Mutating a nanobody against a bacterial cyclase

The binder, a nanobody of 126 residues, covers a patch of a bacterial cyclase where a helical stretch lies beside a beta strand. The helical side offers methionine, leucine and asparagine, while the strand carries histidines, aspartates and a valine, along with backbone groups available for hydrogen bonding. All structures and outcomes here are computational predictions, not experimental measurements.

Target sequence, possibly one domain of the protein: MDLMITAHIKSSYEEWKGLFDADAGPRGDLCDEARTMVGKVDERTAIIALFDVDMAALGQRLNDPEFQKMTEPYVDHHDVYTIEPMAPPG

Starting nanobody: DVQLVESGGGLVQAGGSLRVSCAASGRTSSINIMGWFRQAPGKEREFVAAISLLIGYTYYADSVKGRFTISRDSAKNTVYLQMNSLKPEDTAVYYCAAIAGLTVGRKDLRGLVDYWGQGTQVTVSS

The predicted pose of the binder on its target:
């Protein structure tokens, strides 16, 4: 499943981005990391695209106390949207 | 539209257990979070627990952590609240709630609720 995510950041963007980039290994176990995209909206907001996400694995990681402890200083919450590829122009 | 139907409420002695369930029907594919709020007489409706149906992320109010467990069925249109070690303070009408949006990490989901059930009474006697 493909996702668009808004991260609501409580650290600086740069601190959050450092954490996000460092998590690429474990994230690659649950999605196609080569396609992951990140955009900076402002110092407190990022948008993230994840592709081919294993939703059960994502849920397990988000419920993991170690992951929650690691991210808590950096992220207040995420809003998550499902997205689909557009059909090619005909 | 979405309809939410609660069941399983009743009278139970303090220290006892009770399980309430909520079944969603209608346009359920648009629902991403289901959960429970409760309202005691003369008090504001308060958040109890919720679960993201797609990813299984769970939310609990501090007052119920360790005592209540929320779960979902495999079809992802029914949620259950297992309430253990019940106290008289848990007496309330328990309302099922559904949220179309998907969010992770919020402490309070009240402002995000799109659909409410009619409620089921839970009474805990001393």

Residues are numbered sequentially along each chain, without an antibody numbering scheme. At the start, the binder's CDR2 loop meets the helical side: Leu54 and Ile55 rest on target Met55, Tyr57 lies against target Leu62, and Gly56 and Thr58 make backbone hydrogen bonds to target Asn63. CDR3 follows the strand, with binder Leu102 and Val104 pairing backbone to backbone with target Val80 and His78. Every mutation is in the binder, and each trial is compared with the baseline, the best design up to that point.

Trial 1 applies p.Leu54Lys + p.Thr58Ser + p.Leu102Phe + p.Arg106Ala and is far inferior by the score. No reliable binding arrangement emerges. The set puts a charge where Leu54 met target Met55, enlarges the side chain against target Val80, and removes the arginine that bonded to target His77. Any of these could be responsible.

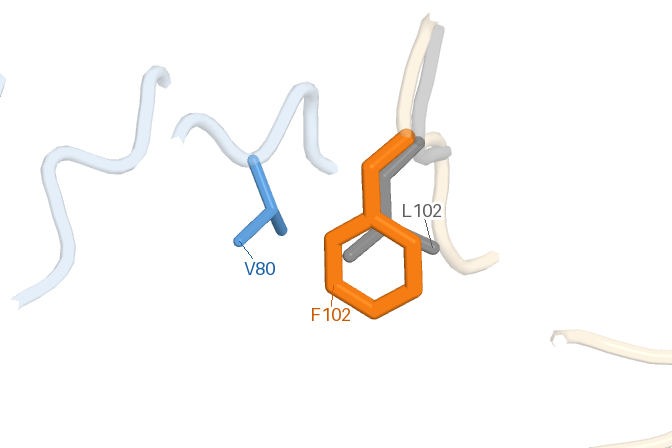
p.Leu102Phe beside target Val80, with the old side chain gray, the new one orange and target residues blue. Here and below, any dashes link polar atoms that lie close in one sampled model; the text goes by what most predictions agree on, which may be fewer bonds.

In trial 2, p.Ile31Val + p.Thr58Leu + p.Thr103Val + p.Asp114Asn is predicted to be helpful and becomes the baseline. Leu58 keeps the backbone bond to target Asn63 and adds packing against it. Val103 trades threonine's hydrogen bonds with target His78 and Asp79 for packing on target His77, while binder Arg106 loses its bond to that histidine. Positions 31 and 114 make no lasting target contact. Added nonpolar contact may outweigh the lost bonds, though no single mutation can be credited.

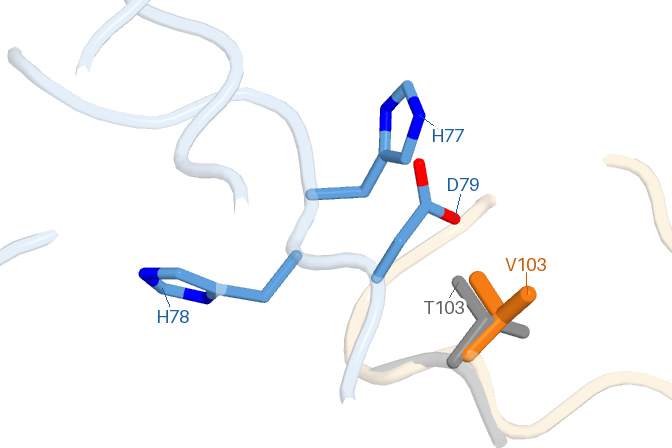
p.Thr103Val with target His77, His78 and Asp79.

Trial 3, p.Leu54Val, is inferior by the score. In the baseline, Leu54 packs against both Met1 and Met55 of the target, whereas valine only grazes Met55. Valine is also hydrophobic but is a carbon shorter, so the likely problem is reach.

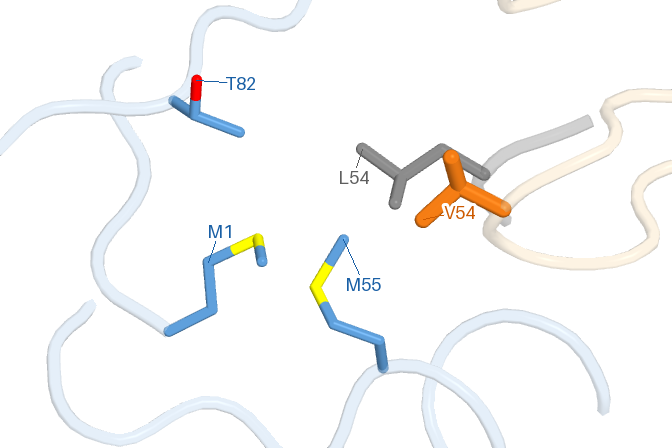
p.Leu54Val with target Met1, Met55 and Thr82.

Trial 4 combines p.Ile55Asn + p.Leu102Val + p.Val103Ser + p.Gly105Tyr, which is predicted to be very harmful. The model cannot place this variant with confidence. Nonpolar side chains facing target Met55, Val80 and His77 become polar or shorter, and a large ring replaces a glycine that only brushed target Asp76 and His77. Their effects cannot be separated.

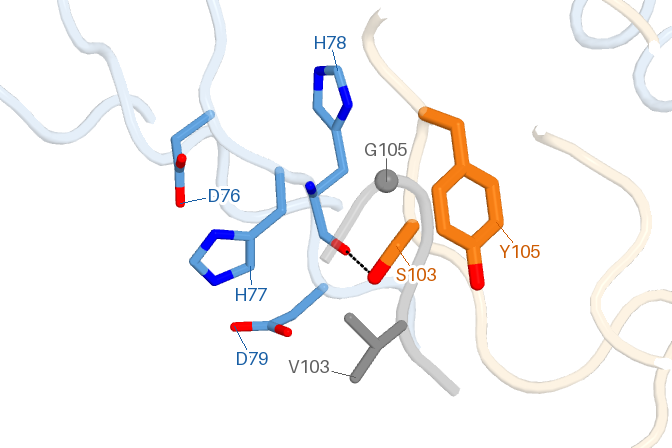
p.Gly105Tyr and p.Val103Ser along target Asp76, His77, His78 and Asp79.

Trial 5 makes the single mutation p.Ile55Gln, and the score finds it far inferior. Ile55 packed on target Met55, and with glutamine the complex has no dependable geometry. An amide is costly to bury without hydrogen-bond partners, so it probably suits this greasy spot poorly.

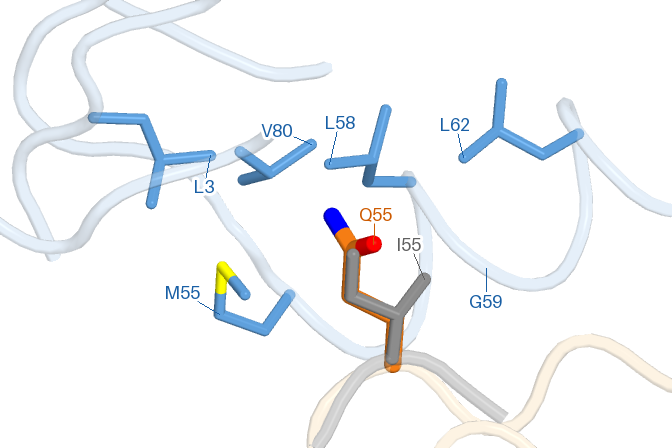
p.Ile55Gln laid onto the earlier design's pose, near target Met55, Leu58, Leu62 and Val80.

For trial 6, p.Gly105His, the prediction is severe harm. Gly105 made only glancing contact with target Asp76 and His77, yet replacing it leaves the binder without a convincing placement. Glycine allows close approach and backbone angles that other residues resist, and the loop may depend on either.

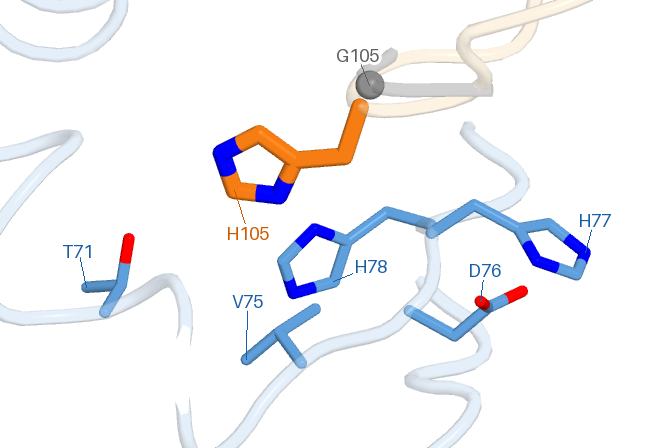
p.Gly105His near target Val75, Asp76, His77 and His78.

Trial 7, p.Tyr57Phe + p.Val104Thr + p.Gly105Glu + p.Arg106Val, is also much inferior by the score. Binder Tyr57 and Val104 both packed on target Leu62, and Arg106 on target His77, but the variant's contacts are too uncertain to read. A hydroxyl beside Leu62 or an acid near target Asp76 could be unfavorable, as could losing the glycine.

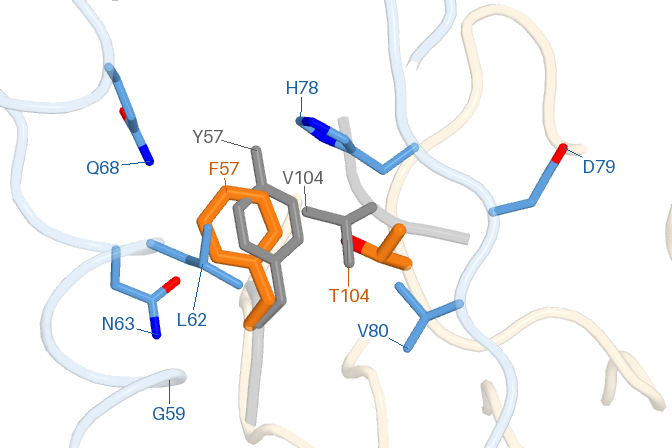
p.Val104Thr and p.Tyr57Phe laid onto the earlier design's pose, near target Leu62, Asn63, His78 and Val80.

In trial 8, p.Leu54Trp is predicted to be strongly harmful. Leucine's packing on target Met1 and Met55 gives way to an unsettled complex. With valine apparently too short and tryptophan perhaps too bulky, this site seems to select for shape as well as hydrophobicity.

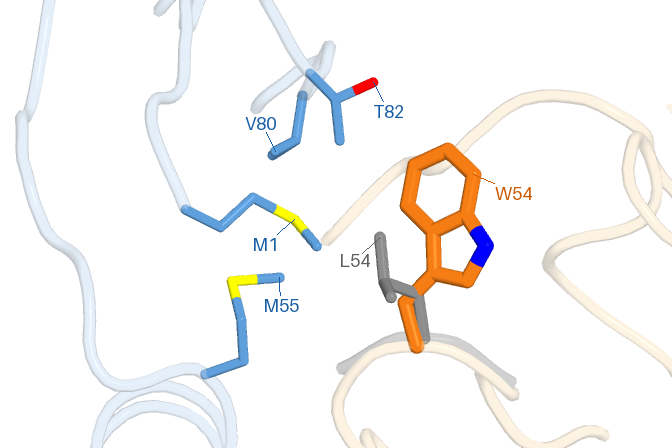
p.Leu54Trp with target Met1, Met55, Val80 and Thr82.

Trial 9 brings p.Leu54Thr + p.Tyr57Asp + p.Leu102Tyr + p.Gly105Asn and falls far below the baseline by the score. Again no trustworthy arrangement is found. Side chains that lay on the target's methionines, Leu62 and Val80 all become more polar as the glycine is replaced, so several causes are plausible.

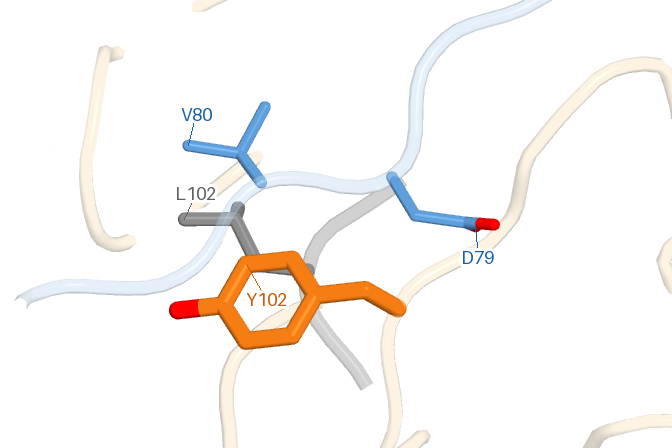
p.Leu102Tyr laid onto the earlier design's pose, beside target Asp79 and Val80.

Trial 10, p.Gly101Lys, is far superior by the score and is carried forward. Gly101 had no persistent contact with the target. Lysine packs against target Asp79 and forms a salt bridge with it. The gain probably comes from giving this acid, which lost its hydrogen bond from the binder in trial 2, an oppositely charged partner without sacrificing an existing contact.

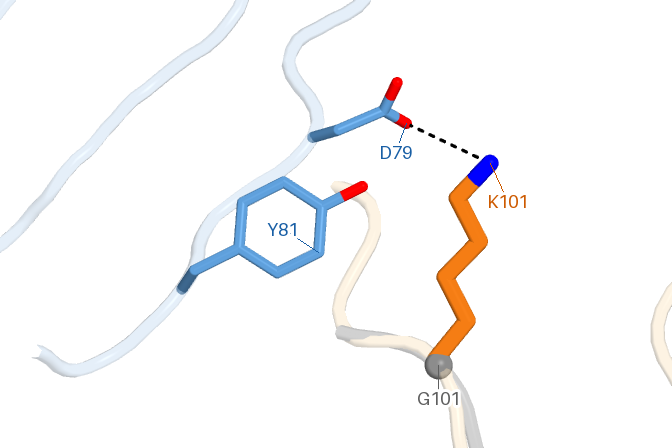
p.Gly101Lys with target Asp79 and Tyr81.

Trial 11 pairs p.Ile55Val + p.Val103Glu, with a large predicted harm. The model offers no firm binding geometry. Valine shortens the side chain that reached target Met55, and glutamate replaces packing on target His77 with a negative charge near the strand's aspartates. Either change might be enough.

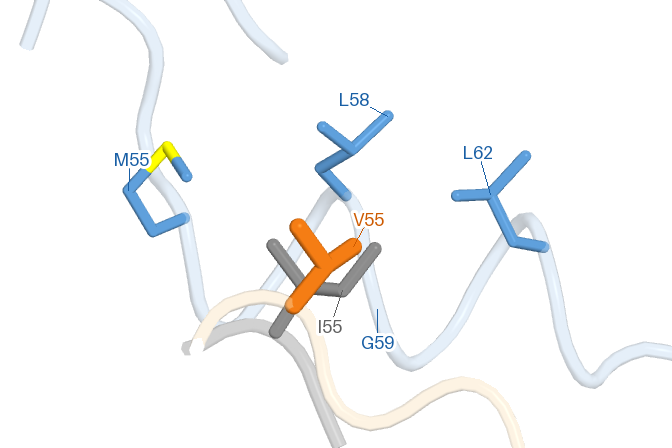
p.Ile55Val laid onto the earlier design's pose, near target Met55, Leu58, Gly59 and Leu62.

In trial 12, p.Leu54Asp + p.Tyr57Phe + p.Leu102Asn + p.Val103Leu proves far inferior by the score. The binder shifts on the target. Phe57 and Leu103 preserve the packing on target Leu62 and His77, but Asp54 loses target Met1 and scarcely meets Met55. Asn102 keeps the backbone pairing with target Val80 and swaps side-chain packing for a hydrogen bond to its backbone. The pattern suggests that this bond cannot make up for the lost nonpolar contact.

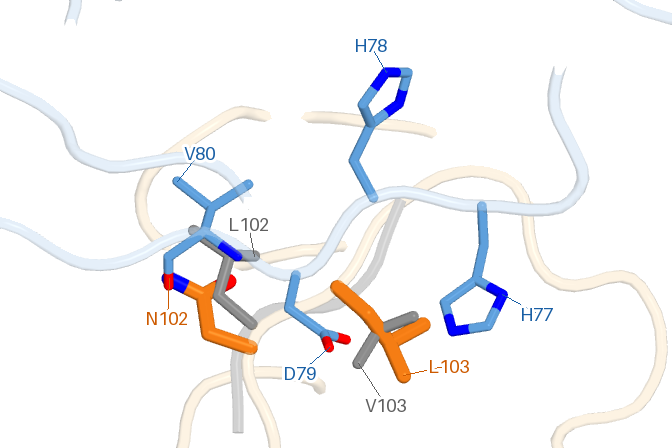
p.Leu102Asn and p.Val103Leu along target His77, His78, Asp79 and Val80.

Trial 13, p.Asn32Gln + p.Gly111Pro, is predicted to be helpful, and both mutations join the baseline. Neither position, in CDR1 and CDR3 respectively, holds a steady target contact before or after, and binder Val103 stops packing on target His77. The contacts do not explain the gain. Proline might stiffen CDR3 in a useful shape, but that is conjecture.

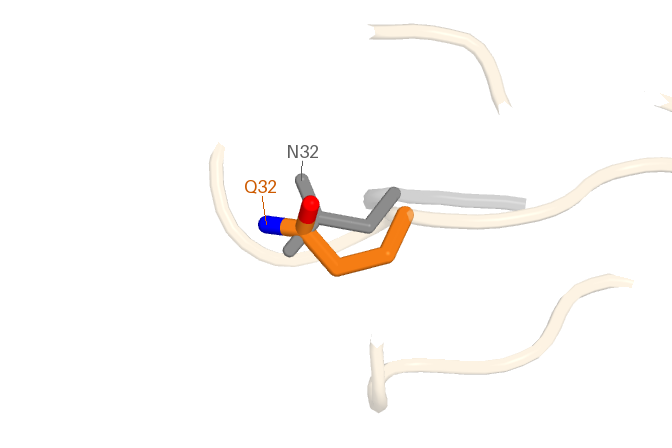
p.Asn32Gln, with no target residue close enough to be drawn.

With p.Leu54Tyr, trial 14 is far inferior by the score. Tyrosine keeps no stable contact with the target, where leucine lay against Met1 and Met55. As with tryptophan, a broad, rigid ring seems unable to use the space that leucine fills.

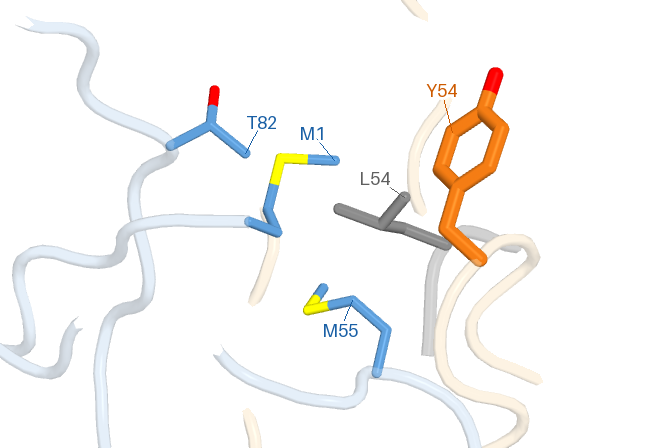
p.Leu54Tyr with target Met1, Met55 and Thr82.

Trial 15 introduces p.Leu58Tyr + p.Val104Leu + p.Gly105Leu + p.Arg106Gly, predicted to be very harmful. Tyr58 retains the contacts with target Asn63. Leu104 still pairs with target His78, but its side chain moves from target Leu62 to Val80. Leu105 packs on target Val75, and Gly106 exchanges packing on target His77 for a backbone bond with target Asp76. Binder Ile55 also gains target Leu58, while binder Val103 and Lys107 pick up His77. New contacts are therefore no guarantee of improvement, and here they may come at the price of a strained loop.

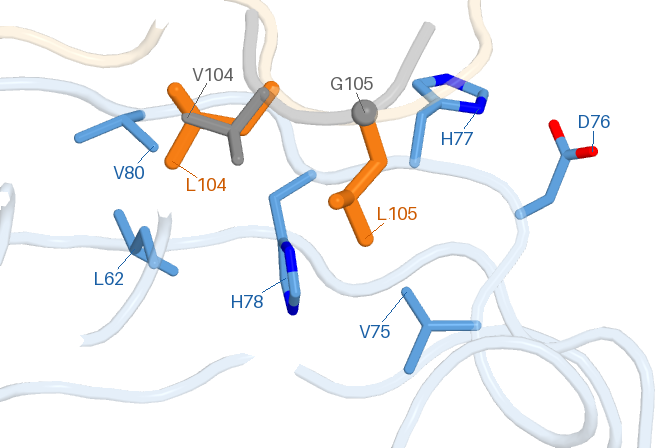
p.Val104Leu and p.Gly105Leu with target Leu62, Val75, His78 and Val80.

Trial 16, p.Leu54Gln + p.Leu58Phe, is inferior by the score. Phe58 bonds to and packs on target Asn63 as leucine did, whereas Gln54 only skims target Met1, Met55 and Thr82. Weaker packing at position 54 is the likelier cause, although the pair does not isolate it.

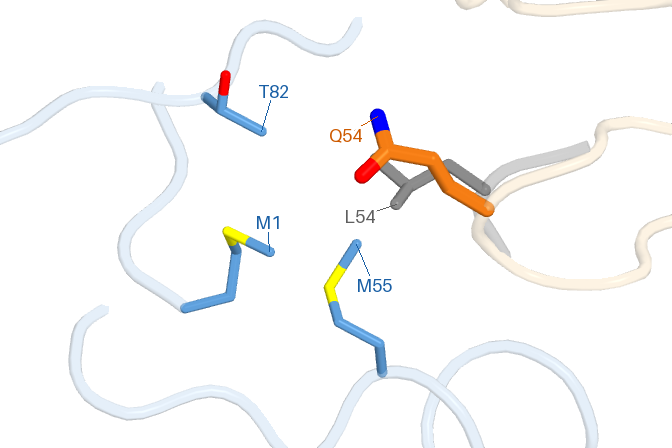
p.Leu54Gln with target Met1, Met55 and Thr82.

In trial 17, p.Leu54Asn + p.Val104Tyr is predicted to do great harm. Tyr104 keeps the packing on target Leu62 and the backbone bond with target His78, and adds packing on that histidine. Asn54 loses target Met1 and makes only faint contact with Met55. That loss fits the other results at position 54, though the larger ring at 104 may carry a cost too.

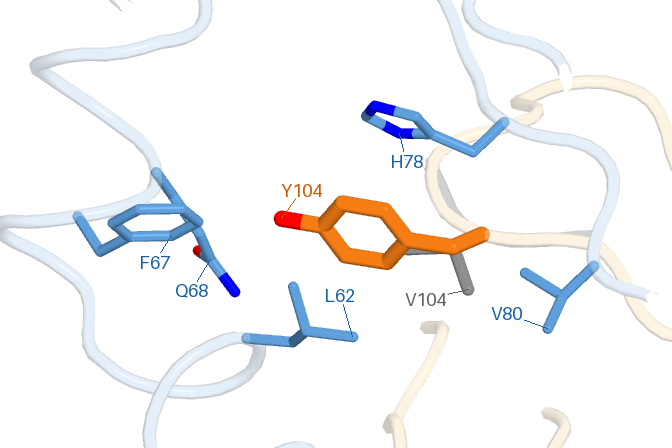
p.Val104Tyr among target Leu62, Phe67, Gln68, His78 and Val80.

The best design overall is the baseline from trial 13, which carries p.Ile31Val + p.Asn32Gln + p.Thr58Leu + p.Gly101Lys + p.Thr103Val + p.Gly111Pro + p.Asp114Asn. It is far superior to the starting nanobody by the score, and its interface is modelled with confidence.

Final sequence: DVQLVESGGGLVQAGGSLRVSCAASGRTSSVQIMGWFRQAPGKEREFVAAISLLIGYLYYADSVKGRFTISRDSAKNTVYLQMNSLKPEDTAVYYCAAIAKLVVGRKDLRPLVNYWGQGTQVTVSS

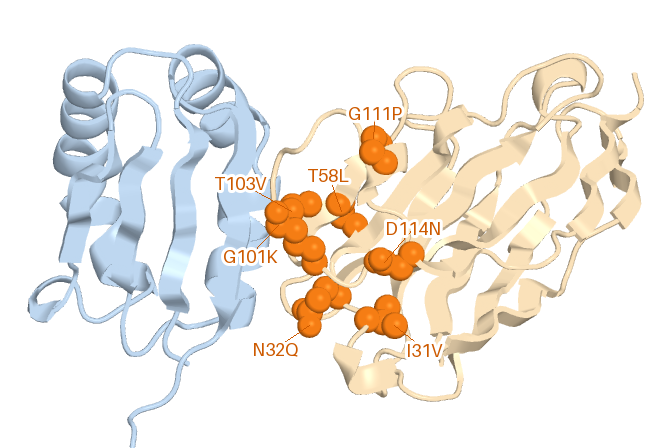
The whole final complex, with the target pale blue, the binder pale orange and the side chains that differ from the start as orange spheres.

On the helical side of this target, the predictions favor medium-sized aliphatic side chains: binder Leu54 against target Met1 and Met55, and binder Ile55 against Met55. Binder Tyr57 and Val104 cover target Leu62, while binder Gly56 and Leu58 make backbone bonds to target Asn63, with the leucine adding packing. Along the strand, the predictions favor backbone pairing from binder Leu102 and Val104 to target Val80 and His78, binder Arg106 against target His77, and a positively charged lysine at binder position 101 facing target Asp79, the clearest single gain.

The predictions argue against shortening Leu54 or making it aromatic, putting a polar side chain at position 55, and replacing Gly105, despite how little it touches the target. Polar replacements at 54 and changes at 57, 102, 104 and 106 also fare poorly, but they appear only in combinations, so the case against each is weaker.